Biochemist: The target is the chi subunit of DNA polymerase III from Pseudomonadota.

Target sequence: MKSEINFYQVDETIIKSLAPLLLKILDEKKKVLVFCADSMQIREFDSALWSYGRNKFIPHATIFDREFELERQPVLLTDKEENLNKADYLVFLREPSEAFVSSFKRVFYFYEQGKFSTKIKPTNSYRKENGKWVKLGY

Starting binder: SEEELKEKISKVFNEIVEIAQAENGDPKIKDMILLMRDDLPAVDPIYGVGAAQSLQKELVKILKEEYGISEETLEKIKAKFKEIQELIDAAQ

Backbone model:
Amino acid sequence: MKSEINFYQVDETIIKSLAPLLLKILDEKKKVLVFCADSMQIREFDSALWSYGRNKFIPHATIFDREFELERQPVLLTDKEENLNKADYLVFLREPSEAFVSSFKRVFYFYEQGKFSTKIKPTNSYRKENGKWVKLGY
Amino acid sequence: SEEELKEKISKVFNEIVEIAQAENGDPKIKDMILLMRDDLPAVDPIYGVGAAQSLQKELVKILKEEYGISEETLEKIKAKFKEIQELIDAAQ
């Protein structure tokens, strides 16, 4: 399967750009796996997603939510290369294997200016400028 | 019907408010629970149960950590979220 791989250079925190993407994907009725760097980032993003936007709720769980049916979670935060929620799309914040990337239809990489750190090659690249995503011409 | 499901789930959320406020009458508790009700995509066949589980986790955490709700009361609230999940599953 050839994955669509989208890179997003953010102009603020990653969460401020990730959360709107997650809402859009949920409107498309797709599931998302978020591949975090470590357990600290899982907990940070878990907390941040709950405090994001007063009027919008993003249903999500982490791999530490042992009492939940992880396969039923629309958004799952993990630090393992296992597609436990049967997600259609991958967001990676930690370098994934190429095999893992290839198992998803669409893949997203978010990075802050000056913190680009992946060997994965994108099919599309974007940068946030004045509140709008600008497609980079490469 | 979708309206019947939403009405049944809304009644369960009202019960959750009553259970929590028996221990802590802070109106922010009610406001938060009803906002969660409004955001639940209960009629969504893909997301409804997972969203209900996610709401349960966050509500239970907040009620325990910020409002001092007892474990006995939190277990009653978890049972109500199980009712919500069963309503969503039955409607599929």

Structural biologist: All structures and binding outcomes here are computed, and none has been tested experimentally.

Biochemist: Is the binder predicted to bind better with S54H and E58Y, both in its third helix?

Structural biologist: No, worse. His54 keeps serine's hydrogen bond to the target's His60 backbone but trades contact with its Trp50 for Phe57. Tyr58 still touches Trp50, without glutamate's hydrogen bond. The two rings may crowd this patch, though neither can be blamed alone. The starting binder stays.

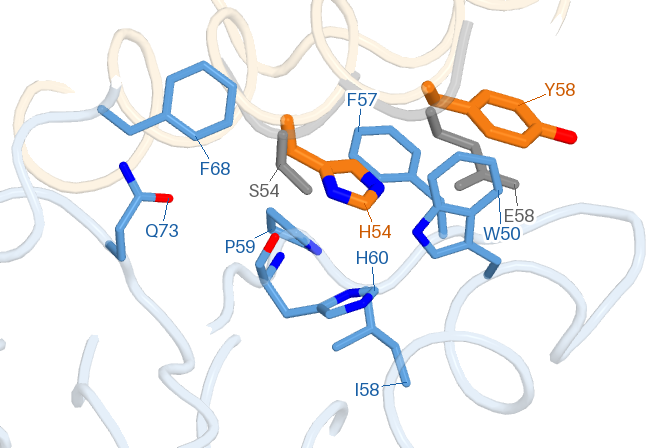
S54H and E58Y, with old side chains gray, new ones orange, and target residues including Trp50, Phe57 and His60 blue. Throughout, dashed lines are the polar contacts of just the one model drawn; a bond that most other predictions lack is treated as absent in the text.

Biochemist: Would Q53F, in the same helix, alter predicted binding?

Structural biologist: No, it is essentially the same. Gln53 hydrogen-bonds to the target's Gln73 and Glu69 backbone. Phenylalanine gives that up and lies against the target's Asp65 and Phe68, while the binder's Gly50 backbone bonds to Gln73. The gains and losses may cancel, and Gln53 stays.

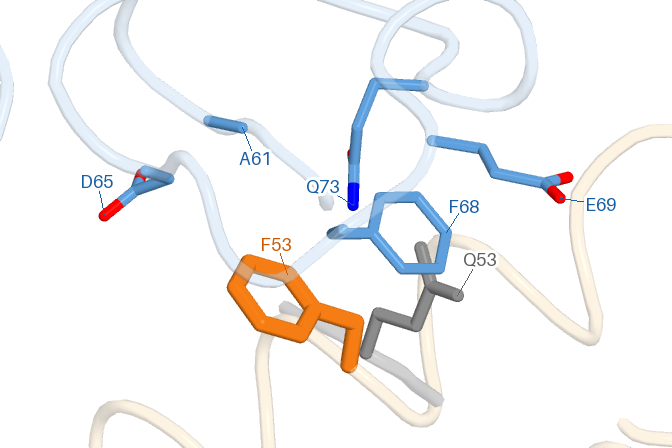
Q53F with the target's Asp65, Phe68, Glu69 and Gln73.

Biochemist: Do S54T and E58R damage the modelled interface?

Structural biologist: No, they likely benefit binding. Thr54 keeps the bond to the target's His60 backbone and meets its Phe57 and Pro59, a nonpolar patch that may suit the added methyl. Arg58 lies against the target's Trp50, which the binder's Lys57 and Lys61 now reach too. The credit can't be divided, and both changes enter the best design so far.

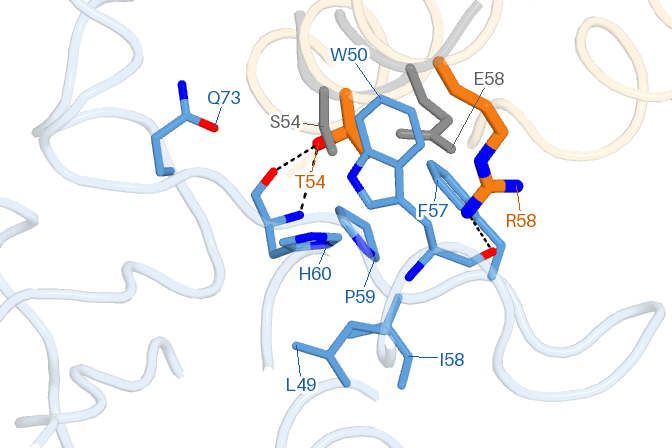
S54T and E58R with the target's Trp50, Phe57, Pro59 and His60.

Biochemist: Does a design with V49F and R58E retain, exceed or fall short of that predicted binding?

Structural biologist: It retains it. Phe49, in the third helix, keeps valine's contact with the target's Arg72 and adds Glu69. Glu58 still touches the target's Trp50 but brings negative charge near its Asp46. A gain could be masking a cost, and neither change is kept.

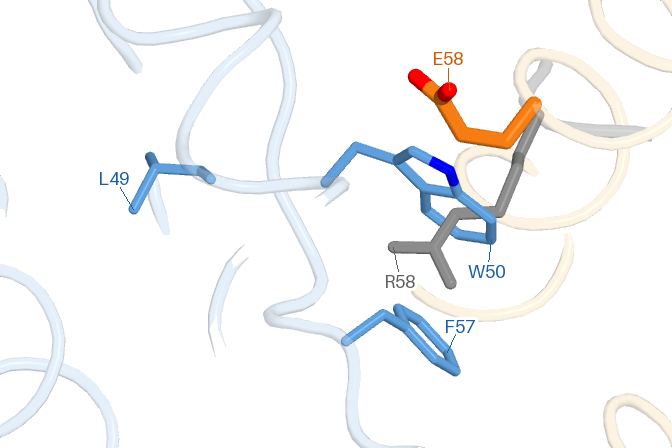
R58E with the target's Leu49, Trp50 and Phe57.

Biochemist: Is predicted binding worse or better with L35K and D39N, in the second helix?

Structural biologist: Worse. Leu35 has no steady target contact, whereas Lys35 hydrogen-bonds to the target's Asn55. Asn39 touches the target's Phe57 just as aspartate does. The contacts don't explain the decline, though both changes make the binder more positive. They are dropped.

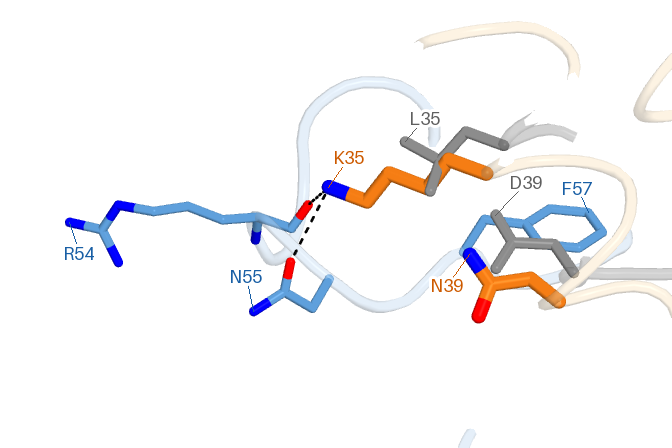
D39N and L35K with the target's Arg54, Asn55 and Phe57.

Biochemist: Do T54A and Q56Y favor or disfavor binding in the model?

Structural biologist: Neither, it seems. Ala54 loses the bond to the target's His60 backbone but nestles among its Trp50, Pro59 and His60. Gln56 only grazes the target's Phe68, and Tyr56 finds no lasting partner. A compact side chain may matter more at 54 than that bond. Thr54 and Gln56 stay.

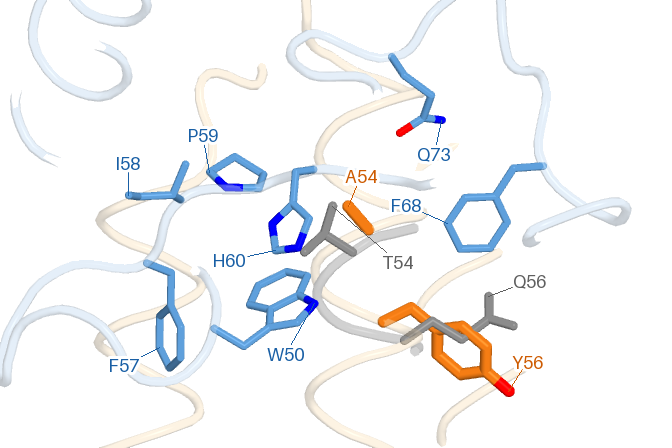
T54A and Q56Y with the target's Trp50, Pro59, His60 and Phe68.

Biochemist: Is the binder expected to bind better with Y47F and K61E?

Structural biologist: No, about the same. Tyr47, in a binder loop, hydrogen-bonds to the backbone of the target's Leu26, Lys29 and Lys30. Phenylalanine loses those bonds but still touches these residues and Pro74, and adds Lys31, so the hydroxyl looks dispensable. Glu61, in the third helix, loses lysine's contact with the target's Trp50. Neither change is adopted.

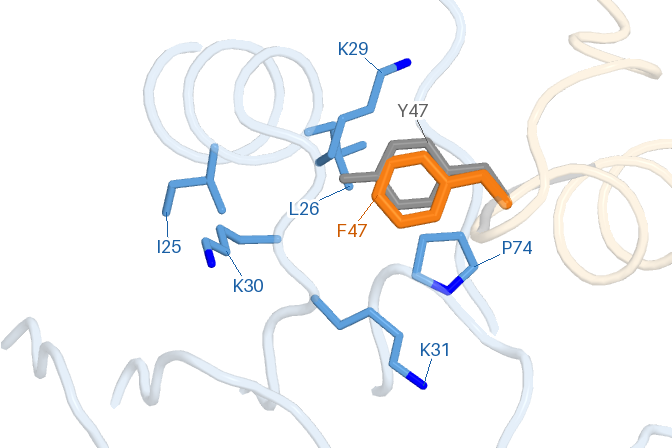
Y47F with the target's Leu26, Lys29, Lys30, Lys31 and Pro74.

Biochemist: Would I46E together with Y47F leave the binder binding any differently?

Structural biologist: Yes, it is predicted to bind more strongly. Phe47 fills the same pocket as in the previous design. Beside it, Glu46 gives up isoleucine's contact with the target's Lys31 and makes no steady one. Its charge may suit the nearby target lysines, but the contacts don't establish that, and I46E is not isolated. This becomes the best design so far.

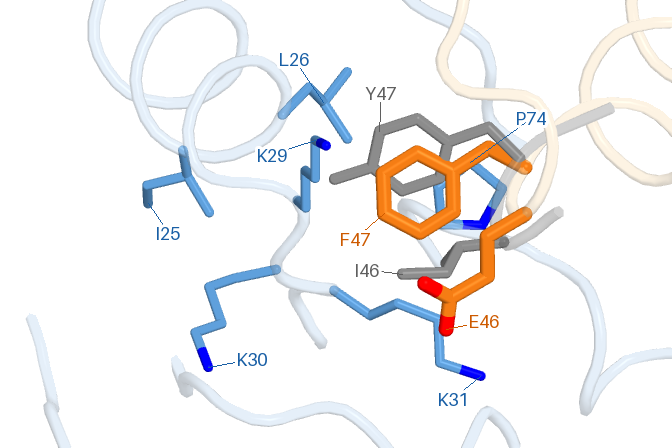
Y47F and I46E with the target's Leu26, Lys29, Lys30, Lys31 and Pro74.

Biochemist: Can you tell me whether V49L and A51Q harm the interface?

Structural biologist: Yes, predicted binding suffers badly. Leu49 touches the target's Arg72 as valine does. Ala51, in the third helix, sits against the target's Phe57 and Pro59, but glutamine keeps only Pro59, and the binder's Asp39, Val43 and Thr54 lose Phe57 too. Since 49 tolerates phenylalanine in another pairing, I suspect Gln51 is too large. Both are discarded.

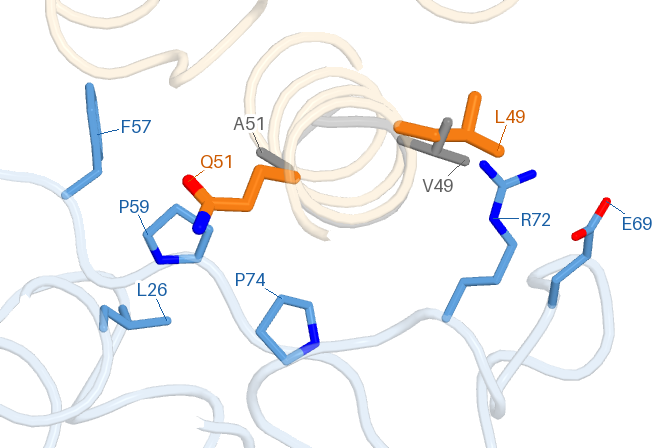
A51Q and V49L with the target's Phe57, Pro59 and Arg72.

Biochemist: With K57F and R58E, does modelled binding match, exceed or trail the best design so far?

Structural biologist: It trails far behind. The binder's Lys57 forms salt bridges with the target's Asp46 and Asp65, while phenylalanine keeps only the contact with its Phe68. Glu58 stays against the target's Trp50. Replacing two positive side chains with a ring and an acid plausibly suits this acidic patch poorly. Neither is kept.

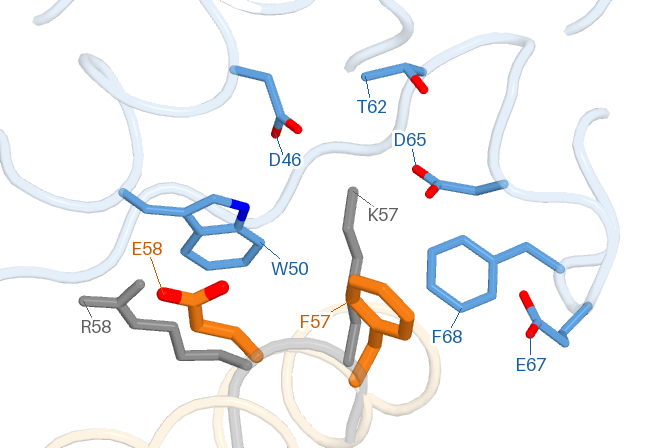
K57F and R58E with the target's Asp46, Trp50, Asp65 and Phe68.

Biochemist: Is binding computed to be worse or better with F47W?

Structural biologist: Neither; it is about unchanged. Tryptophan touches the same target residues as phenylalanine and adds a hydrogen bond to the Leu26 backbone. The pocket seems to accept different aromatic rings without rewarding that bond. Phe47 stays.

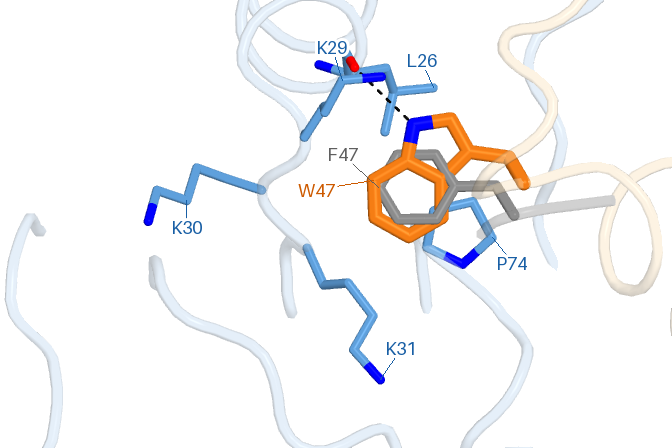
F47W with the target's Leu26, Lys29, Lys30, Lys31 and Pro74.

Biochemist: Do K57G and R58E favor binding or disfavor it?

Structural biologist: Neither, by the prediction. Gly57 loses both salt bridges and only brushes the target's Phe68, Glu58 still meets its Trp50, and the binder shifts position. This differs from the K57F design only at 57, so the lost bridges alone can't explain that large drop. The bulky ring is the likelier problem. The best design so far stands.

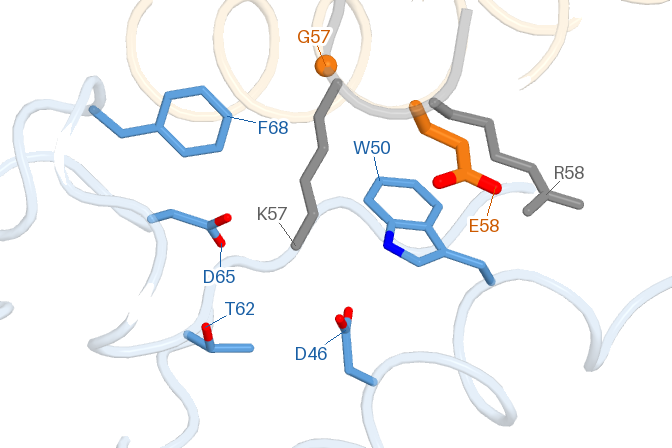
K57G and R58E with the target's Asp46, Trp50, Asp65 and Phe68.

Biochemist: Does the model have the binder binding better with D39E and L55H?

Structural biologist: No, worse. Glu39 keeps aspartate's contact with the target's Phe57 and also reaches its Lys56. Leu55, in the third helix, rests against Phe57, which histidine hardly touches. Losing that nonpolar contact may be the cost, but the changes aren't separated, and both are dropped.

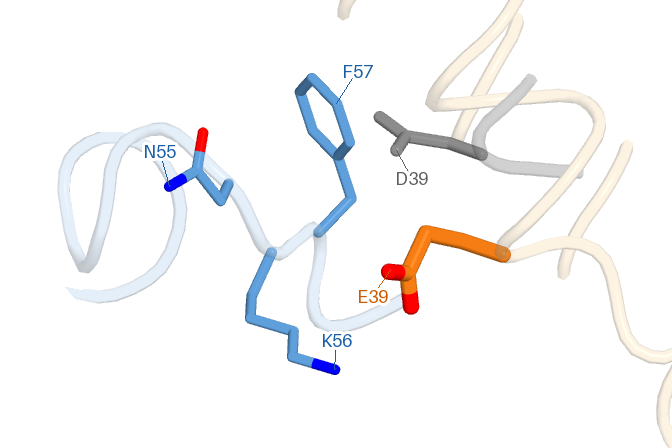
D39E with the target's Asn55, Lys56 and Phe57.

Biochemist: Would F47V and D89Y make any difference to predicted binding?

Structural biologist: Yes, it weakens. Val47 keeps the target's Lys31 and Pro74 but no longer reaches Leu26, Lys29 or Lys30. In the fourth helix, Tyr89 replaces aspartate's salt bridge to the target's Arg72 with hydrogen bonds to Arg72 and Glu69. The binder also shifts. An underfilled pocket or the lost charge pair could be responsible, and neither change is kept.

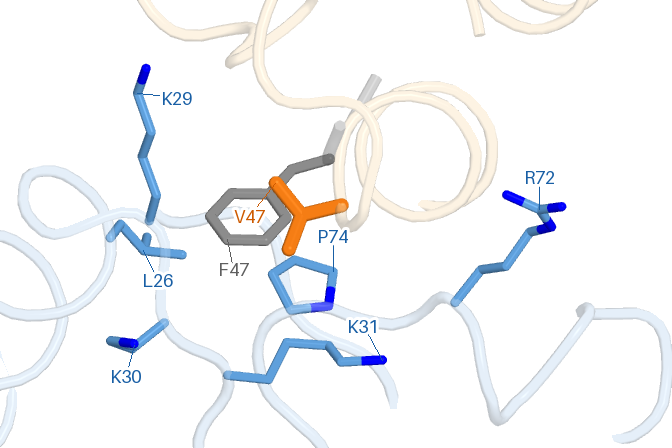
F47V with the target's Leu26, Lys29, Lys30, Lys31 and Pro74.

Biochemist: Does M36I, in the second helix, damage the interface?

Structural biologist: Yes, binding likely suffers. Neither residue touches the target steadily here, although the binder's Val43 loses the target's Phe57. Branched isoleucine might disturb how the binder's helices fit together, but the contacts give no direct explanation. Met36 stays.

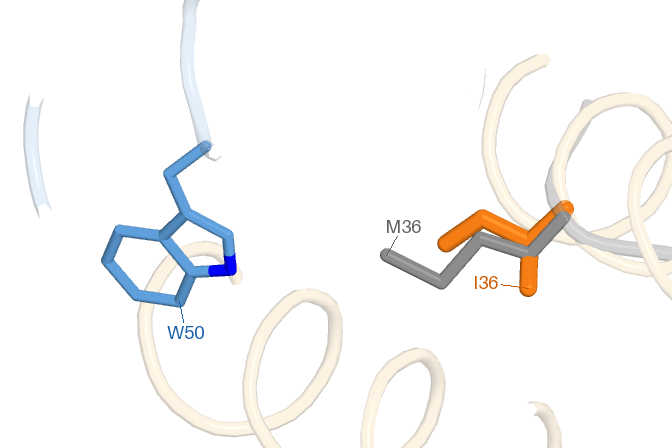
M36I with the target's Trp50.

Biochemist: Does a design with L55M and R58L retain, exceed or fall short of the expected binding?

Structural biologist: It falls short. Met55 keeps leucine's contact with the target's Phe57, and Leu58 touches both its Trp50 and Phe57. However, the binder's Val43, Ala51 and Thr54 all lose Phe57. The tolerated K57G design loses those contacts too, so they are an incomplete explanation. Both changes are dropped.

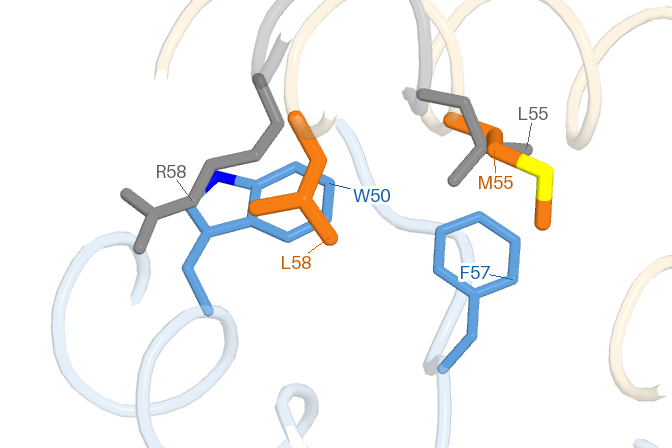
R58L and L55M with the target's Trp50 and Phe57.

Biochemist: Is predicted binding worse or better with R58N?

Structural biologist: Better. Asn58 keeps arginine's contact with the target's Trp50, and the binder's Leu55 now reaches that ring too. A short, neutral, polar side chain may let the helix settle more closely. As the only change, it earns the credit and is kept.

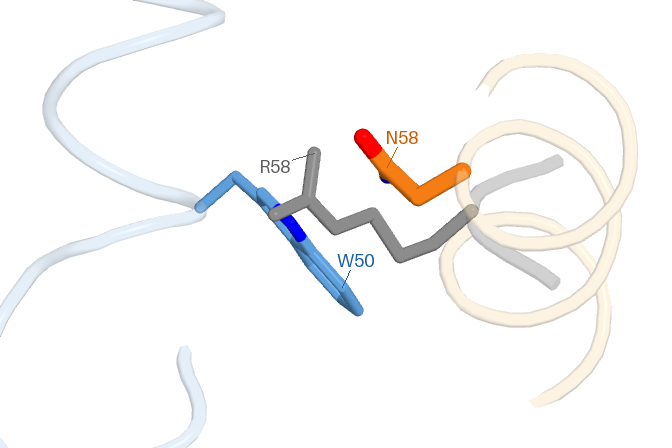
R58N with the target's Trp50.

Biochemist: Which design is best overall?

Structural biologist: That one, with I46E, Y47F, S54T and E58N relative to the start. It is predicted to bind far better than the starting binder, and its interface is modelled with confidence.

Final binder: SEEELKEKISKVFNEIVEIAQAENGDPKIKDMILLMRDDLPAVDPEFGVGAAQTLQKNLVKILKEEYGISEETLEKIKAKFKEIQELIDAAQ

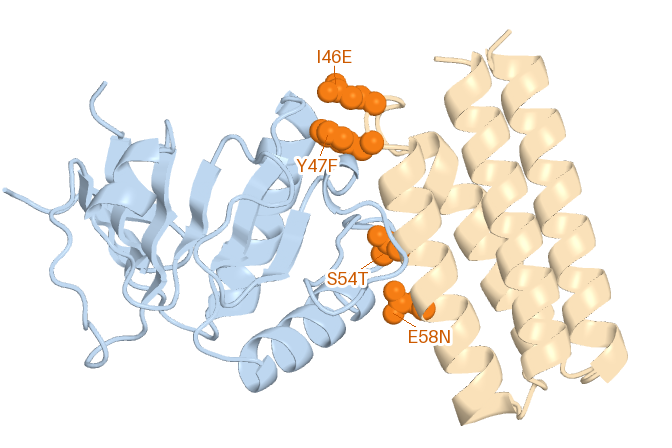
The final complex, with the target pale blue, the binder pale orange and side chains that differ from the start as orange spheres.

Biochemist: What does this target want from a binder?

Structural biologist: The predictions favor a close fit around the target's Trp50, Phe57 and Pro59. The binder supplies it with small Ala51, compact Thr54, nonpolar Leu55 and short, polar Asn58, flanked by Met36, Asp39 and Val43. They also favor an aromatic ring at binder position 47, between the target's Leu26, Lys29, Lys31 and Pro74, with glutamate beside it at 46.

Salt bridges link the binder's Asp44, Lys57 and Asp89 to the target's Lys29, Asp46 and Asp65, and Arg72, respectively, though those from Lys57 appear dispensable. Binder positions 49 and 53 seem more tolerant, each accepting phenylalanine.

The clearest things to avoid are phenylalanine at binder position 57 and isoleucine at 36. Paired changes also warn, less certainly, against bulk at 51 or 54, histidine at 55 and a small residue at 47. Extra hydrogen bonds alone do not reliably improve predicted binding.